# Minibinder variants against a Vibrio NADP-binding domain protein

The target is the 6-phosphogluconate dehydrogenase NADP-binding domain-containing protein from Vibrio.

Target sequence: MAKISRLALIGFGLTAQNMLRLGVNQAERVITAFDPNTLHDDSCKTQLERFISSGVQGCFSVADAINSAHLILLSDAERDLTPWLEELVPQLKPGQMVADLRSGSVDKARLQQEVESQQAAFIDGEIDIHHDHLVIRSTQHTRLLEIFKSLDIRTAHLDLNHAS

Starting binder sequence: MTREEAKQLLIKIKEKYEKIISNPSDLYRKVYQEFRDELRRKSGSHAQLNEFEYLFLKVVLGL

Folding the sequences together gives this model.
Amino acid sequence: MAKISRLALIGFGLTAQNMLRLGVNQAERVITAFDPNTLHDDSCKTQLERFISSGVQGCFSVADAINSAHLILLSDAERDLTPWLEELVPQLKPGQMVADLRSGSVDKARLQQEVESQQAAFIDGEIDIHHDHLVIRSTQHTRLLEIFKSLDIRTAHLDLNHAS
Amino acid sequence: MTREEAKQLLIKIKEKYEKIISNPSDLYRKVYQEFRDELRRKSGSHAQLNEFEYLFLKVVLGL
Repeated sequence: MAKISRLALIGFGLTAQNMLRLGVNQAERVITAFDPNTLHDDSCKTQLERFISSGVQGCFSVADAINSAHLILLSDAERDLTPWLEELVPQLKPGQMVADLRSGSVDKARLQQEVESQQAAFIDGEIDIHHDHLVIRSTQHTRLLEIFKSLDIRTAHLDLNHAS
Repeated sequence: MTREEAKQLLIKIKEKYEKIISNPSDLYRKVYQEFRDELRRKSGSHAQLNEFEYLFLKVVLGL
């Protein structure tokens, strides 16, 4: 897989921040992020601090964040992204890839159908991030490992107890 | 662009919008967006852009 040079992170919380810590090379890559917390008075300041401290370009709409992105990642299950994903899906273009890596009881089947109806690719998986590695669970694990390699994350491992 | 030039640009943008935006979060978002856009136009690298964005924490957010 070619190196991913434009990455968008939708829902930028602890999981996304820890993923960037594990290897995403920010110096030669454009990384944008959108998080609903930037739109609320109580959390805007803290969220802007997170964007700046993580070296990502903060955006205030999903359209801005995903413009020209090759890969769009969802990682933080505690973010209620429903209205933002409704805004995001119509803006997808063929050639874009959405990887929904949120763990837990997030319903991804409807999102997959909607993403694929825009002729964009969809990857379903879950990740657990540890201090020095991450563990993936997905029936598409080969494709996810290639994605993480292209993001310079060399410490991604398959969860053998839940792999397909 | 030098660090001092970037700081003066940020102060200028902040002062411009302080006069017309009363909500602090609306102000932070507007100043952040305009500063980043100006840095992108004037900076030659992503690493330099990140360096100047740290000025936002100190000058605008008081951190």

All structures and outcomes here come from computation, and none was measured experimentally.

## Round 1: Y32D and L57R

Y32D in helix 2 and L57R in helix 3 are together predicted to be severely damaging relative to the starting design, the first baseline. Binder Y32 lies against target L48, I52 and F60 and hydrogen-bonds to the G58 backbone, while binder L57 meets target E49 and I52. The variant cannot be placed reliably, probably because charges suit this largely hydrophobic patch poorly.

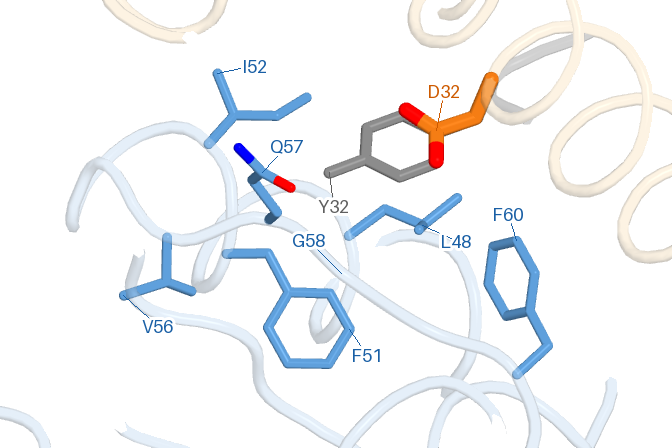
Y32D overlaid on the baseline pose, with the old side chain gray, the new one orange and target residues, including L48, I52 and F60, blue. The close-ups each come from a single predicted structure, whose polar contacts are dashed; the description keeps to bonds found in a majority of the models.

## Round 2: L49D

L49D in helix 3 is predicted to be tolerated, and the baseline stays. The leucine only grazes target Q57 and the aspartate finds no lasting partner, so there seems little to lose. Nearby, binder H46 gains a hydrogen bond to target Q57.

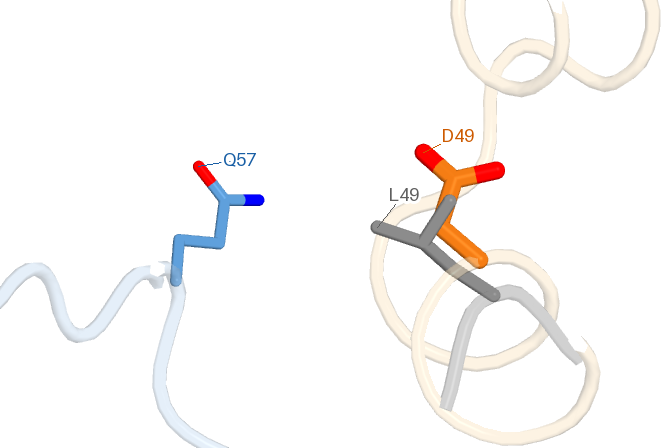
L49D beside target Q57.

## Round 3: R29A and Y32Q

With R29A and Y32Q in helix 2, predicted affinity falls sharply. Binder R29 normally hydrogen-bonds to the backbone of target T38 and, like binder Y32, rests on target F60. Alanine lacks that reach and glutamine lacks the aromatic ring, so either could explain why no dependable pose emerges.

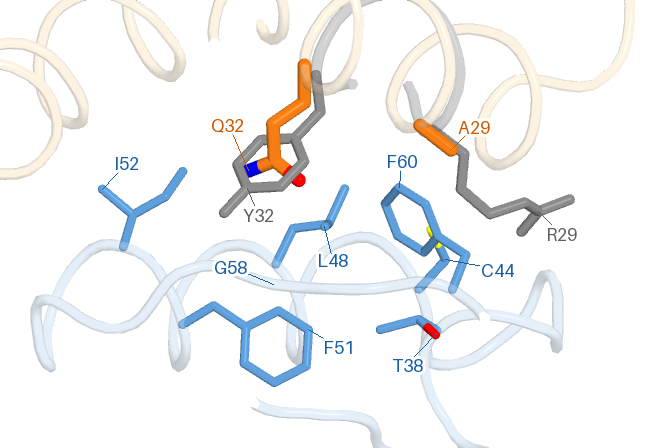
R29A and Y32Q overlaid on the baseline pose near target T38, L48 and F60.

## Round 4: S25Y and H46G

S25Y with H46G ranks far lower. In the baseline, the small S25 of helix 2 fits against target D41 and C44 and hydrogen-bonds to the aspartate, while binder H46 only skims the target. The variant's placement is uncertain. Tyrosine may crowd its site, or glycine may loosen helix 3.

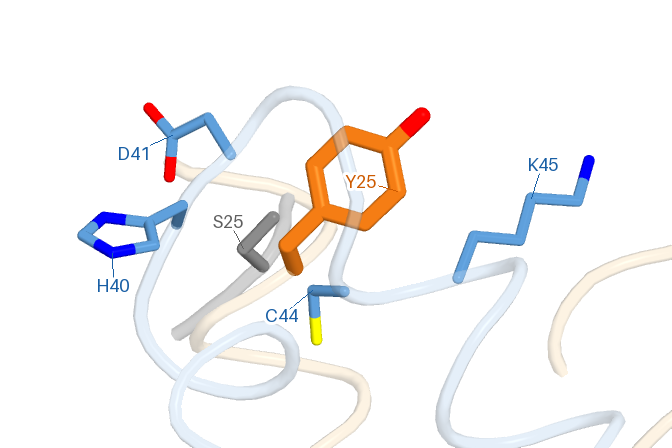
S25Y overlaid on the baseline pose near target D41 and C44.

## Round 5: N23K and H46P

N23K and H46P leave predicted affinity about level and are not carried forward. In a binder loop, lysine replaces asparagine's hydrogen bond to target D41 with a salt bridge. In helix 3, proline trades histidine's faint contacts for packing against target V30. Both appear to be workable exchanges.

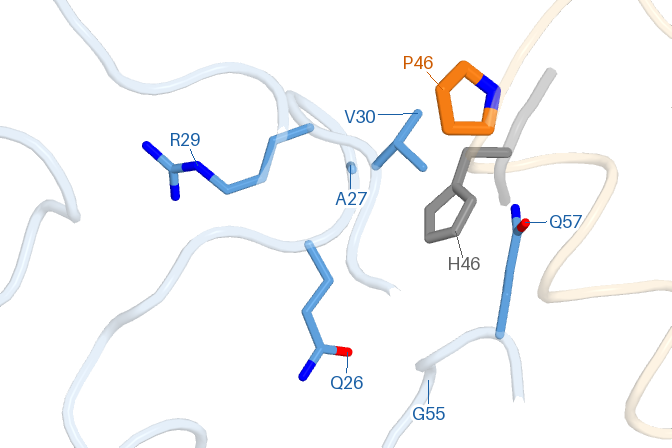
H46P near target A27, V30 and Q57.

## Round 6: S25F and L61Y

S25F and L61Y are predicted to impair binding greatly. Phenylalanine removes the serine hydroxyl beside target D41, and tyrosine replaces a helix 3 leucine that leans on target K45. No reliable pose results. As in round 4, a bulky ring at binder position 25 is a plausible cause, though neither round isolates it.

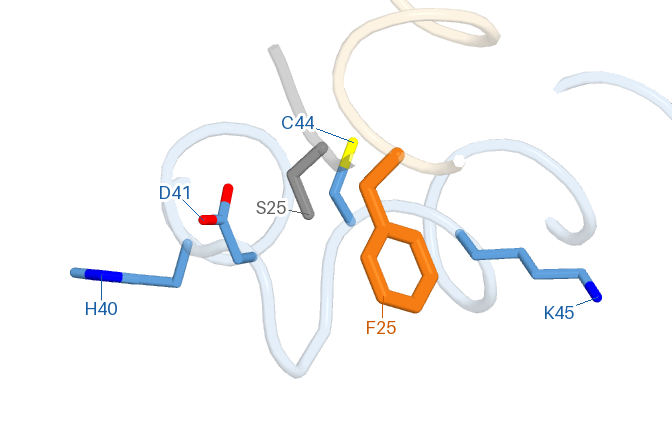
S25F beside target H40, D41 and C44.

## Round 7: R29L and L63G

Predicted affinity drops steeply with R29L and L63G. The new leucine in helix 2 touches target C44, L48 and F60, but cannot supply arginine's hydrogen bond to target T38. At the binder's C-terminus, glycine gives up the packing against target K45 and E49. The added hydrophobic contact apparently fails to offset these losses.

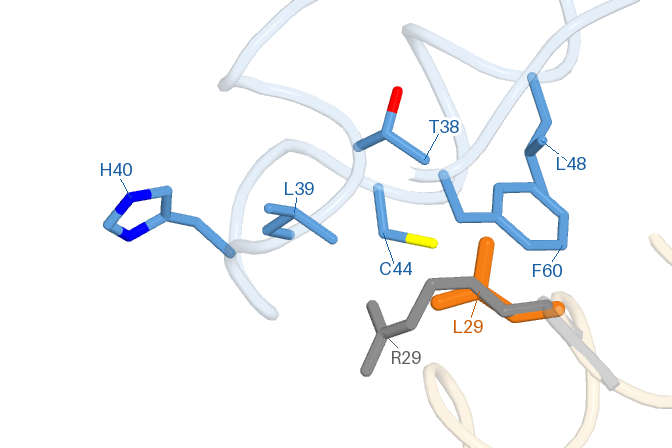
R29L among target T38, C44, L48 and F60.

## Round 8: L49R

L49R is predicted to be advantageous and enters the baseline. The helix 3 leucine hardly reaches target Q57, and the arginine has no persistent target contact, although binder H46 now settles against target R29. Direct contacts do not explain the gain. A long, polar side chain may simply suit this peripheral helical position.

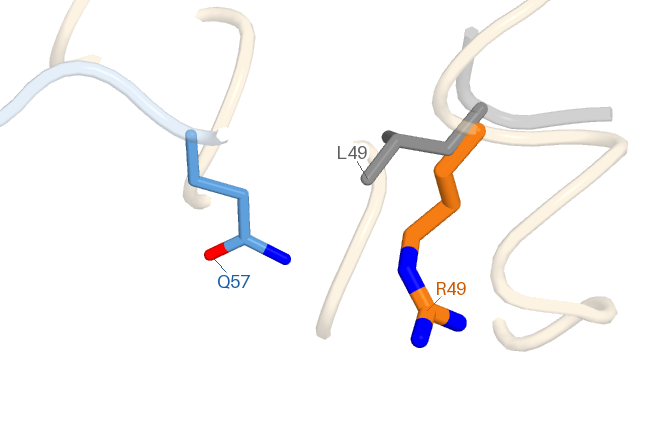
L49R beside target Q57.

## Round 9: R40T and L61D

The variant with R40T and L61D ranks far lower than the new baseline. Threonine in helix 2 loses arginine's hydrogen bond to target Q57. Aspartate in helix 3 swaps leucine's contacts with target K45 for a salt bridge, but also lies near the negative charge of target E49. Repulsion and the lost bond may both contribute, outweighing gains such as a salt bridge from binder R29 to target D41.

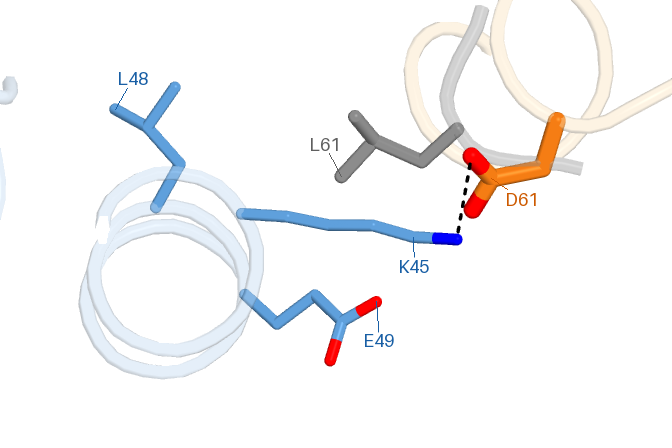
L61D near target K45, L48 and E49.

## Round 10: Y28W and L61F

Predicted affinity rises with Y28W and L61F, and both are kept. Tryptophan in helix 2 lies against target K45, as tyrosine did. Phenylalanine in helix 3 loses leucine's backbone hydrogen bond to that lysine, but extends the packing to target L48 and E49. Broader coverage of this target helix is a likely benefit, and binder R29 also gains a salt bridge to target D41. Neither edit can be credited alone.

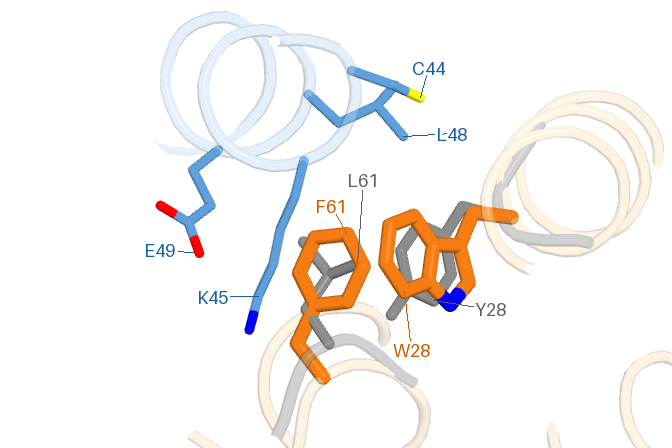
Y28W and L61F with target C44, K45, L48 and E49.

## Round 11: S25D and R29E

S25D and R29E are predicted to be highly damaging. Both helix 2 residues engage target D41 in the baseline, serine by a hydrogen bond and arginine by a salt bridge. Carboxylates in their place would be expected to repel that aspartate, which may be why the variant has no well-defined pose.

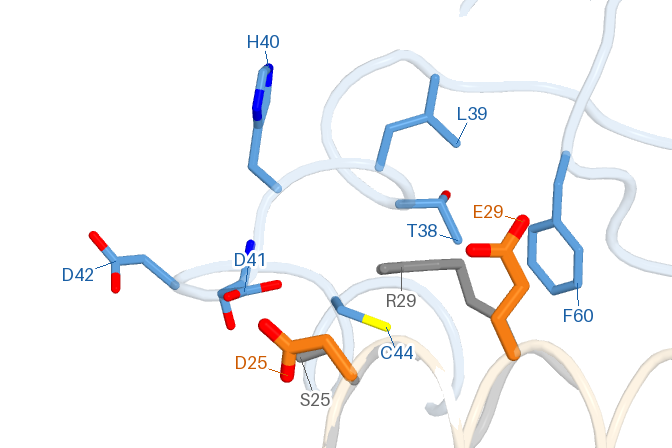
S25D and R29E overlaid on the baseline pose near target T38, D41 and F60.

## Round 12: R36T and L63H

R36T with L63H ranks about level, leaving the baseline unchanged. Threonine in helix 2 gives up arginine's packing against target Q57, hydrogen bond to target G58 and salt bridge with target D64. The terminal histidine hydrogen-bonds to target E49, where leucine only packed. With further contacts lost elsewhere, the even result is hard to explain: the arginine may be dispensable, or the histidine may compensate.

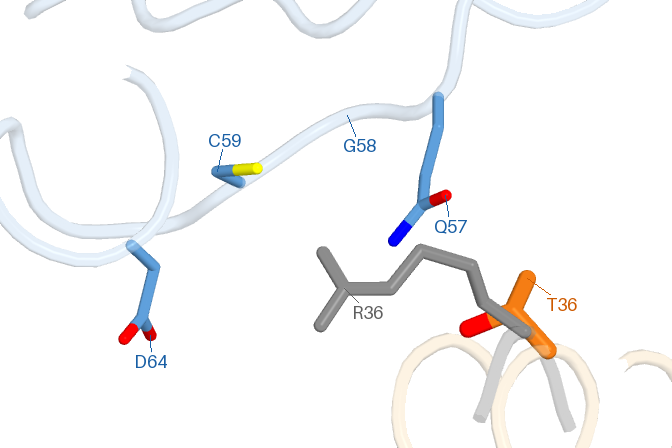
R36T near target Q57, G58 and D64.

## Round 13: W28Q and H46F

W28Q and H46F are predicted to impair binding. In helix 2, glutamine only brushes target K45, which tryptophan packed against. In helix 3, phenylalanine covers the same stretch as histidine, target A27 to V30. The contacts suggest that losing the indole ring is the cost, but the edits are not tested separately.

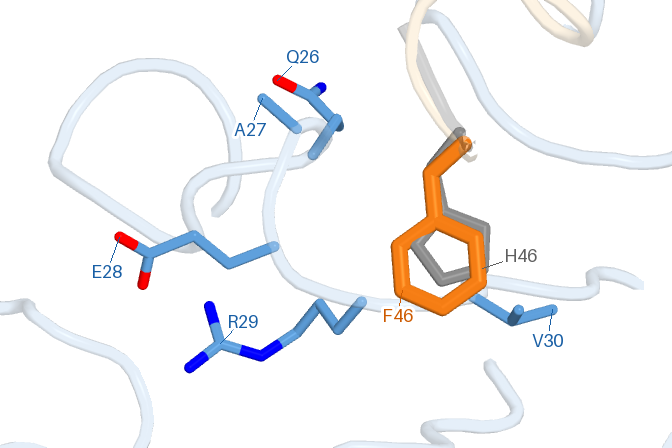
H46F beside target A27, E28, R29 and V30.

## Round 14: F61E

F61E alone causes a large fall in predicted affinity. Glutamate keeps none of the ring's packing against target K45, L48 and E49. Binder Y54 also loses target S53, and binder L63 loses target E49. This suggests that a hydrophobic residue here anchors the end of helix 3, consistent with the aspartate variant of round 9.

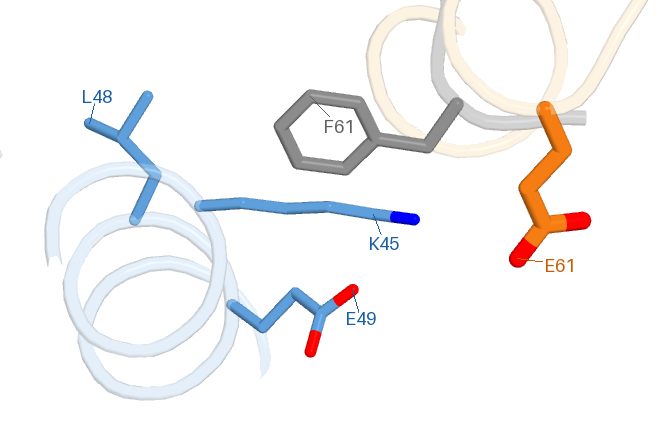
F61E near target K45, L48 and E49.

## Round 15: H46P and Y54K

H46P and Y54K, both in helix 3, are predicted to improve binding and join the baseline. Of histidine's partners, proline retains only target R29. Lysine keeps tyrosine's contact with target I52 but loses its packing and hydrogen bond at target S53. The salt bridge from binder R29 to target D41 also disappears, so the contacts do not account for the gain. Proline may suit the start of the helix, although it brought no net benefit alongside N23K.

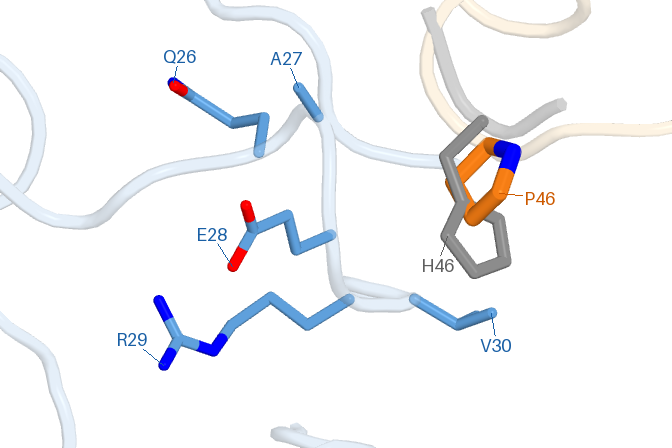
H46P beside target A27, E28, R29 and V30.

## Round 16: E53L

E53L in helix 3 is predicted to be neutral and is not adopted. Glutamate and leucine both make only glancing contact with target I52 and Q57, so the position is probably too peripheral for added hydrophobicity to help.

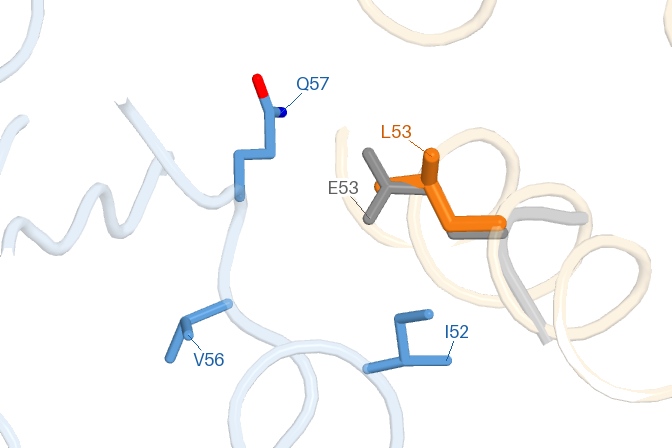
E53L near target I52, V56 and Q57.

## The design with Y28W, H46P, L49R, Y54K and L61F

The best design overall is the baseline from round 15. It ranks far higher than the start, and its interface is predicted with confidence.

Final binder sequence: MTREEAKQLLIKIKEKYEKIISNPSDLWRKVYQEFRDELRRKSGSPAQRNEFEKLFLKVVFGL

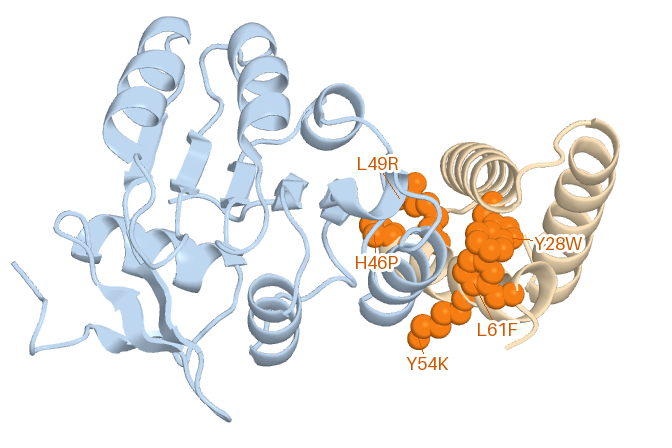
The final complex, with the target pale blue, the binder pale orange and side chains that differ from the start as orange spheres.

## What the predictions favor

The predictions favor hydrophobic cover over target L48, I52 and F60 and the neighboring K45 and E49. Binder W28, Y32, F56, L57 and F61 provide it, with aromatic rings favored at 28, 32 and 61. The evidence is cleanest for position 61, the only one of these edited alone.

Around that core, the higher-ranked designs keep a small polar residue at binder position 25 facing target D41, an arginine at 29 reaching the backbone of target T38, and an arginine at 40 bonding to target Q57. On the binder's periphery, arginine is favored at 49, as is proline at 46 combined with lysine at 54. Binder positions 23, 36 and 53 accept the replacements tried.

Predicted binding suffers with glutamate at binder position 61. Paired edits also argue against aspartate there, bulky rings at 25, acidic residues facing target D41, and charged or smaller polar replacements in the hydrophobic core.